An arginine projects from a helix of elongation factor 1-beta from a Thermoproteota archaeon, a positive charge among glutamates. That helix and a nearby strand form the site for the antibody Fv considered here. Every structure and outcome below is a computed prediction, and none comes from an experiment.

The target sequence is: MGRVLLEVVLYPESADVLDSVRSSLQSKLAEVAEIVDVSERPIAFGLSAIAVRLIVDESLGTEPVERVLGEISGLSSFNIERVTRVL

The starting antibody is: VH: EVQLVESGGGLVQPGGSLRLSCAASGFTSNKDYSHWVRQSPGKGLEWVARIYIASGYSRYADSVKGRFTISADTSKNTAYLQMNSLRAEDTAIYYCSRAEGGGSLLLEYWGQGTLVTVSS VL: DIQMTQSPILLSASVGDRVTITCRASQDVSSYLAWYQQRTNGSPRLLIYSATSLASGVPSRFSGSRSGTDFTLTISSLQPEDEADYYCQQDSNVPYTFGAGTKVEIK

Predicted starting complex, target first:
Amino acid sequence: MGRVLLEVVLYPESADVLDSVRSSLQSKLAEVAEIVDVSERPIAFGLSAIAVRLIVDESLGTEPVERVLGEISGLSSFNIERVTRVL
Amino acid sequence: EVQLVESGGGLVQPGGSLRLSCAASGFTSNKDYSHWVRQSPGKGLEWVARIYIASGYSRYADSVKGRFTISADTSKNTAYLQMNSLRAEDTAIYYCSRAEGGGSLLLEYWGQGTLVTVSS
Amino acid sequence: DIQMTQSPILLSASVGDRVTITCRASQDVSSYLAWYQQRTNGSPRLLIYSATSLASGVPSRFSGSRSGTDFTLTISSLQPEDEADYYCQQDSNVPYTFGAGTKVEIK
């Protein structure tokens, strides 16, 4: 019965949609998680990914976050890189 | 028109291994999840594992964690379930399931199933 | 794990009857509840998702409802092709657990 930190990376479909993806991400994720930080991570070919760290209730799992991420327009994919229990 | 076809089931001894395949056709996105669900007379329907096809992020039922590995090959439109250290209680019909579009976790489309029998 | 308690186990009814199957979750699953049909020798088929939403291609005589942790599948007028096993499943959190099933027989 605790909290977990999720380290998630979002890959926008193109540079054109980066700002809209970031905005949608922040508004939708705030409904299901505590947003610790949001940053940009340069990737190859002039495209940036969006890195977010989120705190969620361990008992709810990752499903609420994954459902929200599935609703974001302009997102090519995401990856949950790390799940860590927070003390 | 979407279709899922499982293959790779068979008879195997306890401790053995099998790899199941789920060939997908007609799906237009990798932003969805592929699932394995099994069905046995003793336990009924039991969800086994899922994978987010685009990134490979996976979740497993506790009963198979450490023994089974779900994976996907987007170039072949195929998901896999590698089953190691098989036990008698793993005997079941194994179905793959997947949704079309929208990042859905739904078990929308199902294959015909493939039978796995674990017996000495 | 979230337990899904399904009733009745067996239901025998006539063509045209209104049929109701219930499912109770052992804890809150919000509306993350699906219903499946499985005919003899067939694979499961999604009927209802999100507790009340009808899946594509499913006849409108099927409907779902929710009251708290109690969920209901209704067949408004039973047809011969509805003879099957029916399962509820929660998809709120892993593991996604299923009810034990309800066999619907035509008299």

Numbering runs sequentially along each chain. Antibody residues are marked heavy or light, and unmarked residues belong to the target. Each variant is compared with the parent, the best design up to that point.

What does phenylalanine in place of heavy Leu105, in CDR-H3, do to the complex? The modelled interface improves. The leucine rests against Arg67 alone, whereas the ring also lies against Glu63 and Glu66, probably covering the nonpolar stems of these charged helix residues. The backbone of light Ser92 gains a hydrogen bond to Arg67, while light Tyr96 stops packing against Glu63. This variant becomes the parent.

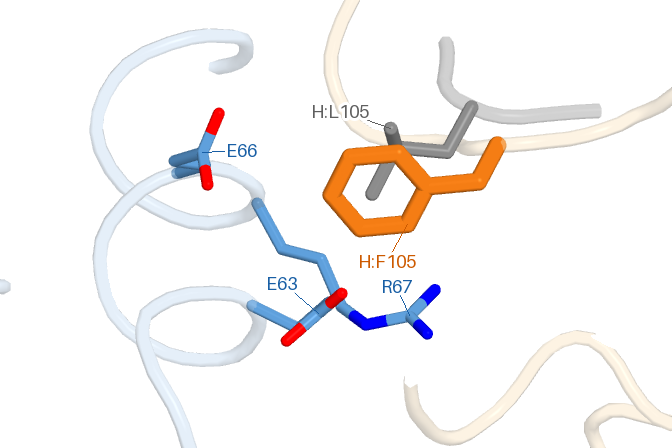
Phenylalanine in place of heavy Leu105 beside Glu63, Glu66 and Arg67, with the old side chain gray, the new one orange and target residues blue. Dashes in these pictures mark polar contacts in a single prediction; the text goes by what most predictions agree on, which may be fewer bonds.

How does asparagine in place of heavy Arg50, in CDR-H2, fare? It brings a large predicted loss. The arginine forms salt bridges with Glu63 and Glu66, and without it the antibody has no reliable placement. Asparagine is short and neutral, so it presumably can neither reach this acidic patch nor offset its charge.

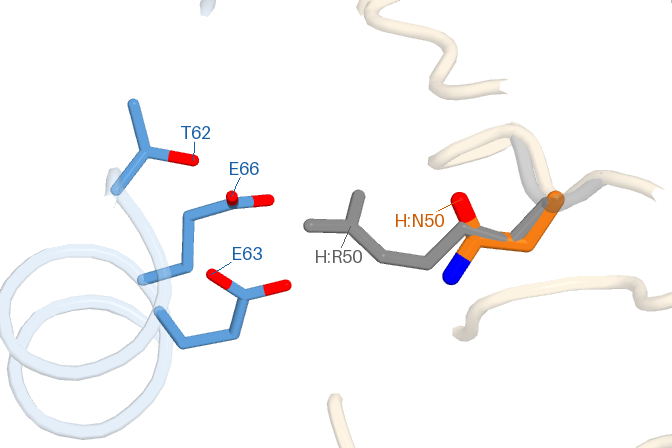
Asparagine in place of heavy Arg50, overlaid on the parent's pose near Thr62, Glu63 and Glu66.

What follows from phenylalanine in place of heavy Tyr52, in the same loop? Predicted affinity is far lower. The tyrosine lies against Phe78 on the strand, and the variant's binding mode is uncertain. Only a hydroxyl is removed, and it has no evident hydrogen bond to the target, so the contacts leave this result unexplained.

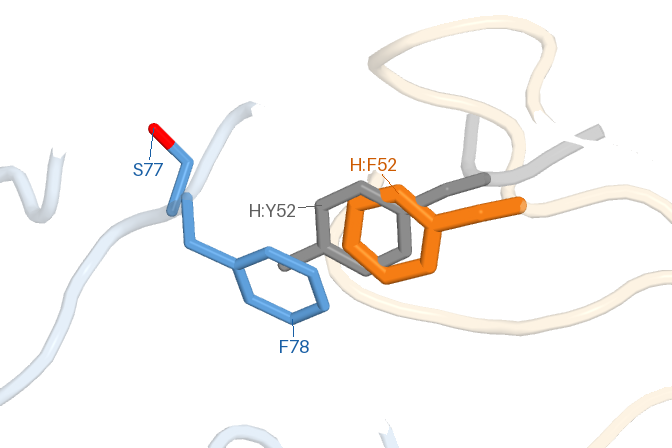
Phenylalanine in place of heavy Tyr52, with Ser77 and Phe78.

Back in CDR-H3, what is the effect of valine in place of heavy Phe105? The substitution is predicted to destabilize the complex severely. The ring spans Glu63, Glu66 and Arg67, but with valine no dependable arrangement emerges. A short side chain likely falls short of the helix surface.

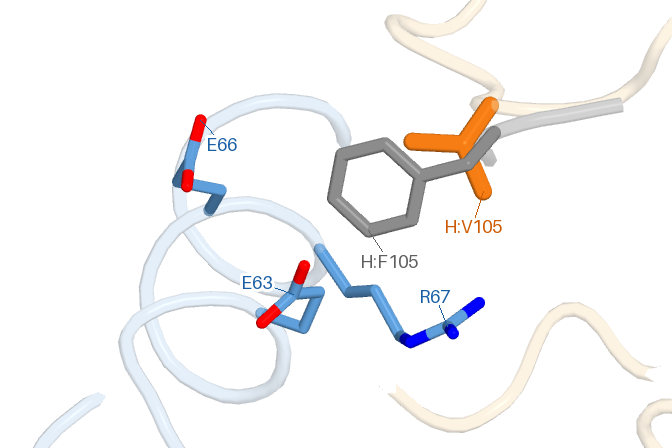
Valine in place of heavy Phe105, superimposed on the parent's pose with Glu63, Glu66 and Arg67.

And isoleucine in place of heavy Phe105? The modelled interface deteriorates sharply, and nothing convincing replaces the ring's packing on the helix. The original leucine is the same size yet does contact Arg67, which suggests that shape matters. Isoleucine and valine both branch next to the backbone and may fit poorly here.

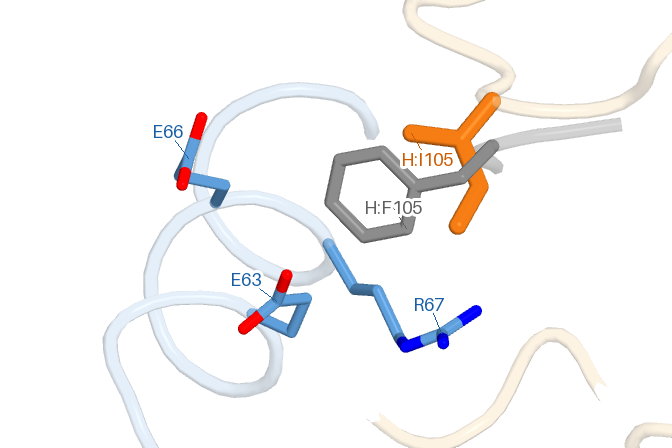
Isoleucine in place of heavy Phe105, set on the parent's pose with Glu63, Glu66 and Arg67.

What happens with lysine in place of heavy Ser55, in CDR-H2? Predicted affinity falls steeply. In the parent, the serine sits against Asn79 and hydrogen-bonds to it and to the backbone of Phe78. The variant cannot be placed with confidence, perhaps because a long, charged side chain crowds a close approach to the strand.

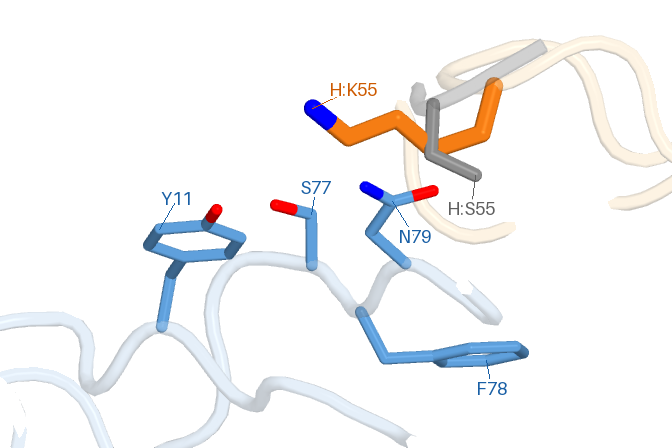
Lysine in place of heavy Ser55, with Tyr11, Ser77, Phe78 and Asn79.

Further along that loop, what comes of leucine in place of heavy Tyr57? The result is a predicted gain. The tyrosine touches Glu66 and Ile80, while the leucine in this model keeps only Ile80, a natural aliphatic partner. Heavy Tyr52 and heavy Ala54 gain contact with Ser77, although heavy Arg59 loses its salt bridge to Glu63. The smaller residue may let the loop settle against the strand. The leucine is carried forward.

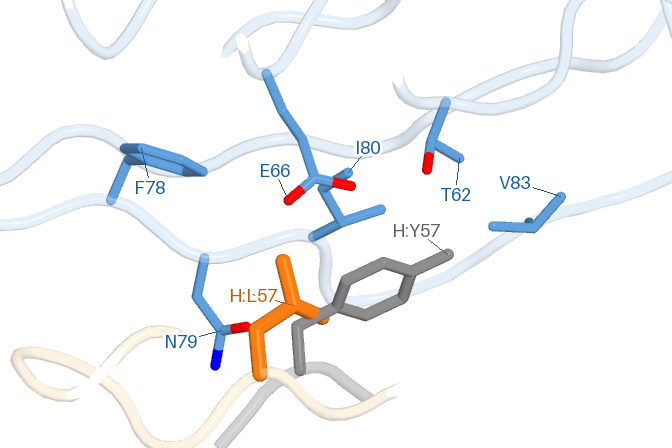
Leucine in place of heavy Tyr57, among Thr62, Glu66, Phe78, Asn79, Ile80 and Val83.

In CDR-H1, how does aspartate in place of heavy Tyr33 perform? The modelled interface deteriorates badly. The tyrosine hydrogen-bonds to Glu66, whereas the variant finds no well-defined position. Aspartate removes the donor and brings a negative charge toward a glutamate, either of which could be costly.

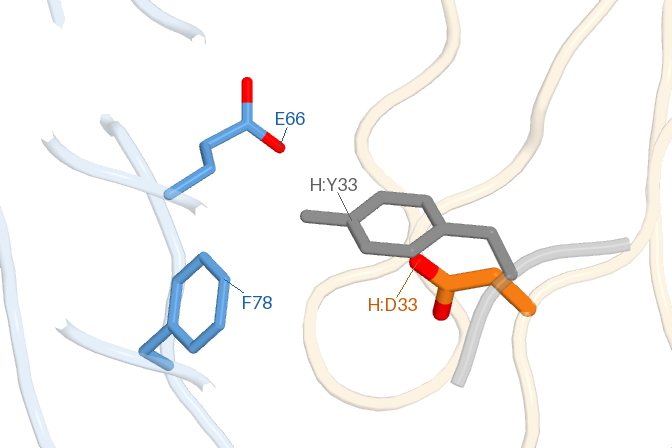
Aspartate in place of heavy Tyr33, overlaid on the parent's pose near Glu66 and Phe78.

What about glutamate in place of light Tyr32, in CDR-L1? A large loss is predicted. The tyrosine packs against Arg67, and the glutamate variant yields no trustworthy complex. Although opposite charges could pair in principle, the arginine seems better served from this position by a broad aromatic face.

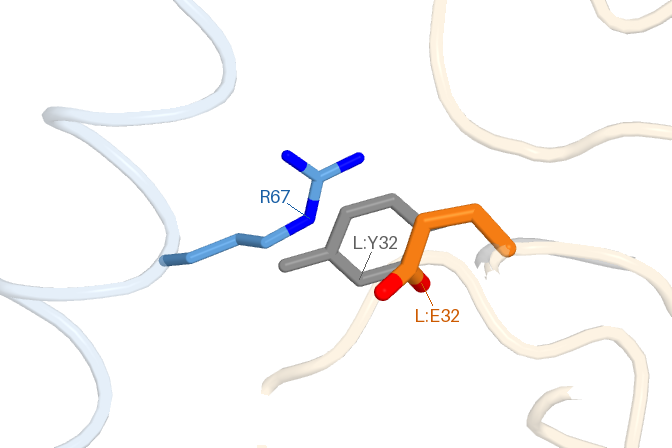
Glutamate in place of light Tyr32, laid over the parent's pose beside Arg67.

How does the complex respond to serine in place of heavy Lys31, in CDR-H1? Predicted affinity is much lower. The parent's lysine forms a salt bridge with Glu13 and a hydrogen bond to the backbone of Leu75, both in loops. With serine the docking is uncertain, plausibly because it lacks the length and charge for these links.

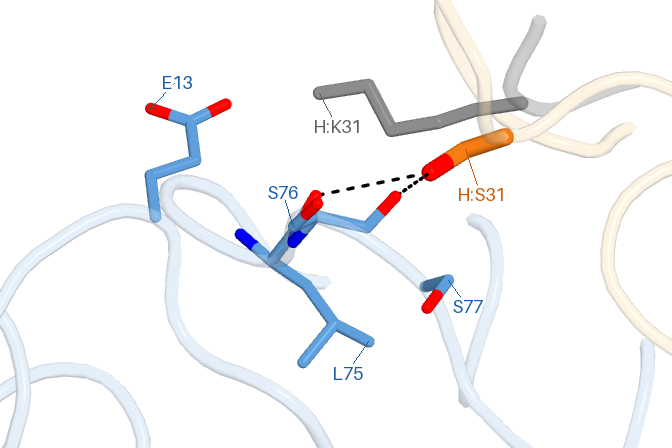
Serine in place of heavy Lys31, with Glu13, Leu75, Ser76 and Ser77.

What does phenylalanine in place of light Tyr96, in CDR-L3, bring? It is predicted to stabilize the complex. The tyrosine's hydrogen bond to Glu63 gives way to packing of the ring against that residue, and light Val94 likewise trades a backbone hydrogen bond to Glu63 for packing. With heavy Arg50 available to pair with its charge, the glutamate may benefit more from a snug cover than from another donor. This variant is the new parent.

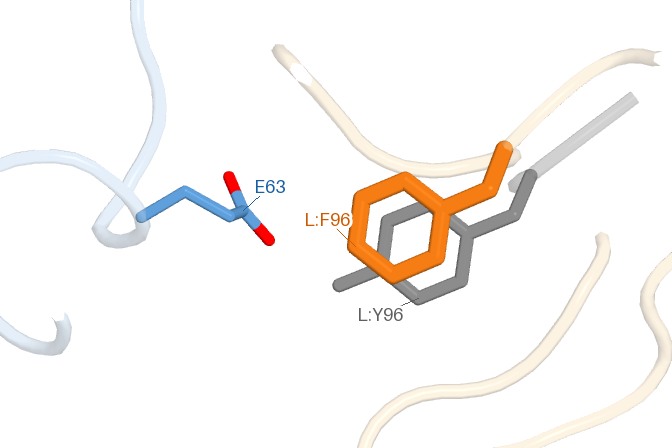
Phenylalanine in place of light Tyr96, next to Glu63.

Returning to CDR-H2, what results from alanine in place of heavy Tyr52? The predicted loss is severe. The tyrosine now lies against Ser77 and Phe78, and the alanine variant has no credible pose. Lost packing may contribute, but it cannot be the whole explanation, since phenylalanine keeps the ring and also fares poorly.

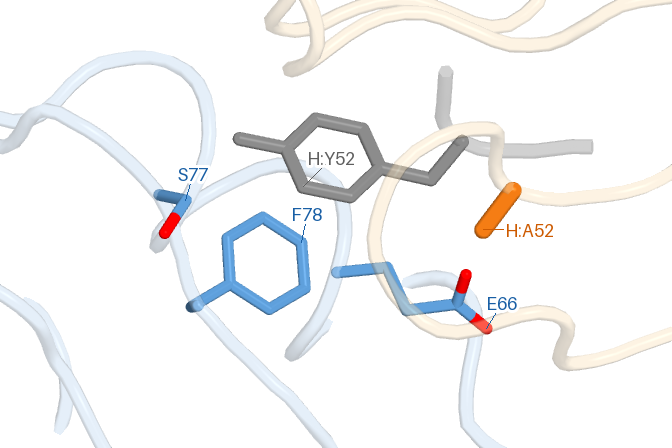
Alanine in place of heavy Tyr52, with Glu66, Ser77 and Phe78.

How does leucine in place of light Phe96 compare with the parent? The modelled interface deteriorates greatly. The ring packs against Glu63, but leucine makes no persistent contact with the target, and light Asn93 loses its hydrogen bond to the backbone of Leu60. Tyrosine and phenylalanine both reach the glutamate, so a ring's length and shape appear to matter.

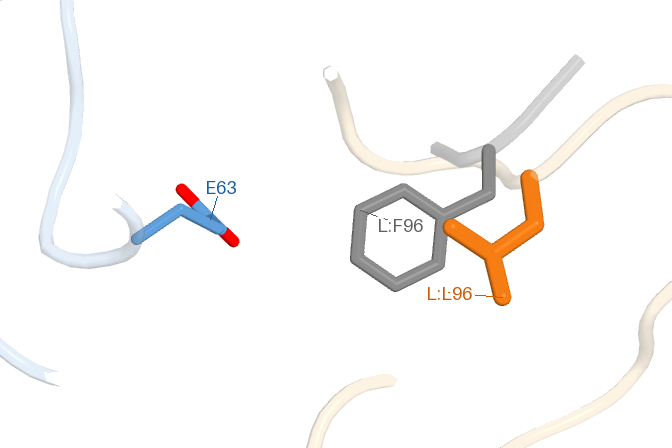
Leucine in place of light Phe96, near Glu63.

What is the outcome of glycine in place of heavy Tyr33? It is predicted to destabilize the complex strongly. The tyrosine both touches and hydrogen-bonds to Glu66, and without a side chain here the antibody's placement is doubtful. Since glycine adds no charge, repulsion is probably not the only problem with aspartate.

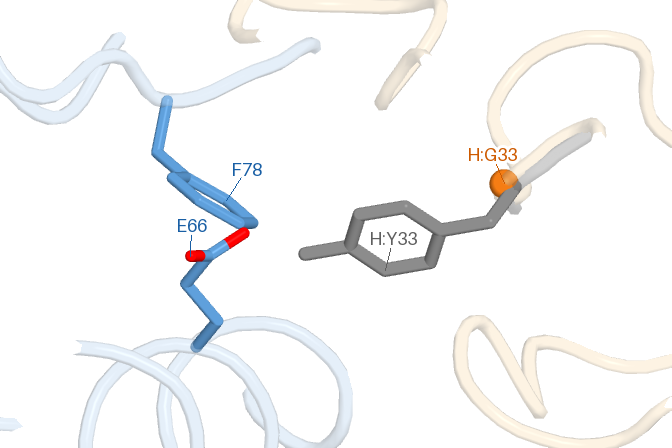
Glycine in place of heavy Tyr33, superimposed on the parent's pose with Glu66 and Phe78.

And phenylalanine in place of heavy Tyr33? Predicted affinity drops a long way. The ring remains but cannot hydrogen-bond to Glu66, and no reliable complex forms in the model. All the replacements here lack the hydroxyl, which points to that bond as the requirement. The same chemical change at light position 96 gives a predicted gain, so each hydroxyl must be judged in its own setting.

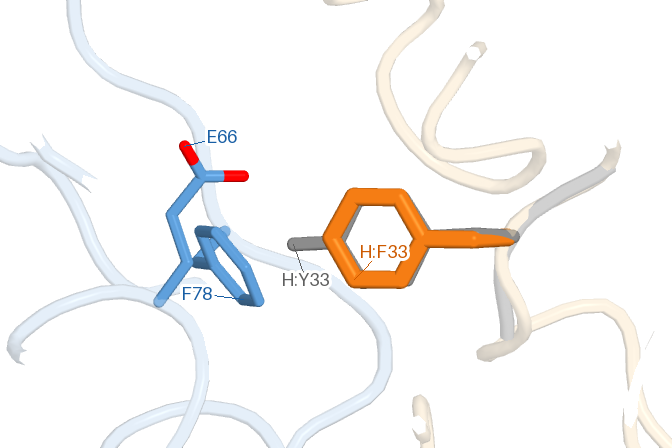
Phenylalanine in place of heavy Tyr33, set on the parent's pose with Glu66 and Phe78.

In CDR-L3, what does serine in place of light Asn93 do? Predicted affinity is essentially unchanged. The asparagine hydrogen-bonds to the backbone of Leu60, while serine only grazes Leu60, Glu63 and Arg67. That bond apparently contributes little on balance, and the parent keeps its asparagine.

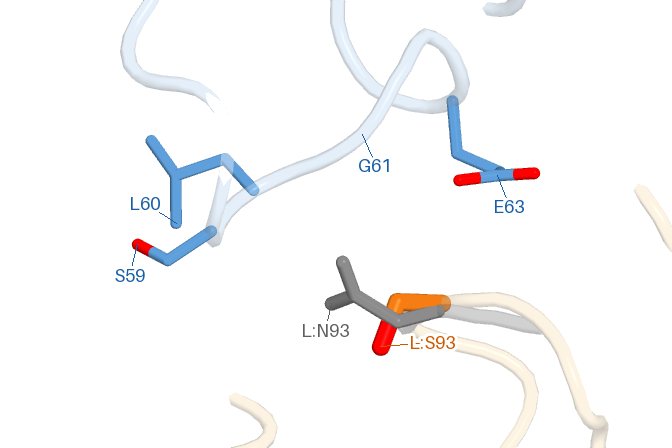
Serine in place of light Asn93, with Ser59, Leu60, Gly61 and Glu63.

How does glutamate in place of light Tyr32 fare now that the parent carries light Phe96? Once more there is a large predicted loss. The tyrosine's packing against Arg67 goes, and the binding mode is unresolved. Agreement between the two backgrounds supports the inference that charge does not substitute for this ring.

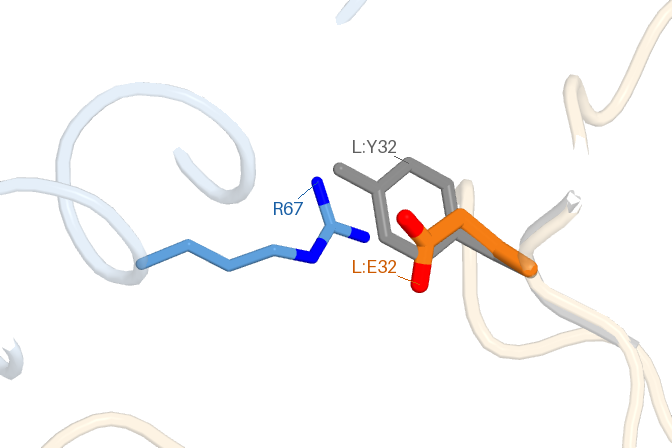
Glutamate in place of light Tyr32, overlaid on the parent's pose at Arg67.

What does tryptophan in place of heavy Phe105 produce? The modelled interface deteriorates substantially. Tryptophan touches Glu63, Glu66 and Arg67 just as phenylalanine does, but light Phe96 loses its packing against Glu63. The bulkier ring may displace its neighbor, so touching the same residues does not guarantee the same fit.

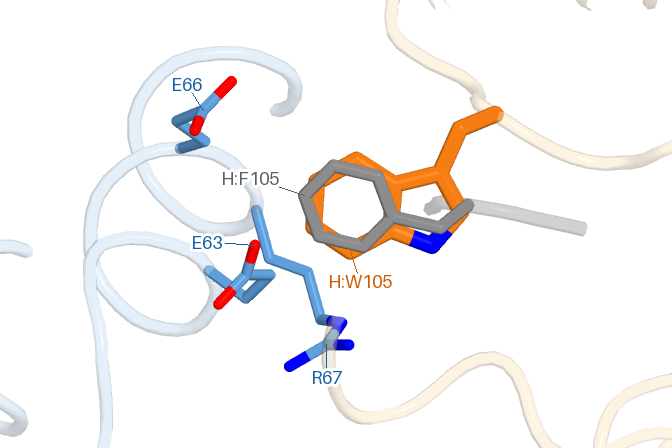
Tryptophan in place of heavy Phe105, against Glu63, Glu66 and Arg67.

The best design overall carries heavy Leu57, heavy Phe105 and light Phe96. It shows a large predicted gain over the start, and its interface is modelled with confidence. In this model heavy Leu57 touches Glu66 as well as Ile80, and heavy Arg59 again pairs with Glu63.

Its sequence is: VH: EVQLVESGGGLVQPGGSLRLSCAASGFTSNKDYSHWVRQSPGKGLEWVARIYIASGLSRYADSVKGRFTISADTSKNTAYLQMNSLRAEDTAIYYCSRAEGGGSFLLEYWGQGTLVTVSS VL: DIQMTQSPILLSASVGDRVTITCRASQDVSSYLAWYQQRTNGSPRLLIYSATSLASGVPSRFSGSRSGTDFTLTISSLQPEDEADYYCQQDSNVPFTFGAGTKVEIK

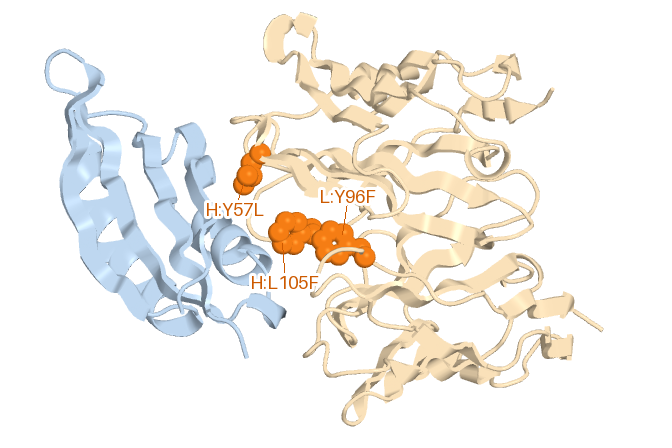
The whole final complex, with the target pale blue, the antibody pale orange and the side chains that differ from the start as orange spheres.

On the helix, the predictions favor a binder that both pairs with charges and covers the side chains bearing them. Glu63 and Glu66 call for arginine at heavy 50, and Glu66 for a tyrosine hydroxyl at heavy 33. Phenylalanines at heavy 105 and light 96 and tyrosine at light 32 supply the cover over Glu63, Glu66 and Arg67. Along the strand and nearby loops, the favored residues are tyrosine at heavy 52, a small hydrogen-bonding serine at heavy 55, an aliphatic leucine at heavy 57 and a long, positive lysine at heavy 31. Light 93 accepts either asparagine or serine.

The predictions weigh against acidic replacements for heavy Tyr33 or light Tyr32, removing the hydroxyl of heavy Tyr33 or heavy Tyr52, and short, neutral replacements for heavy Lys31 or heavy Arg50. They also disfavor lysine at heavy 55, leucine at light 96, and side chains at heavy 105 that branch next to the backbone or are as bulky as tryptophan.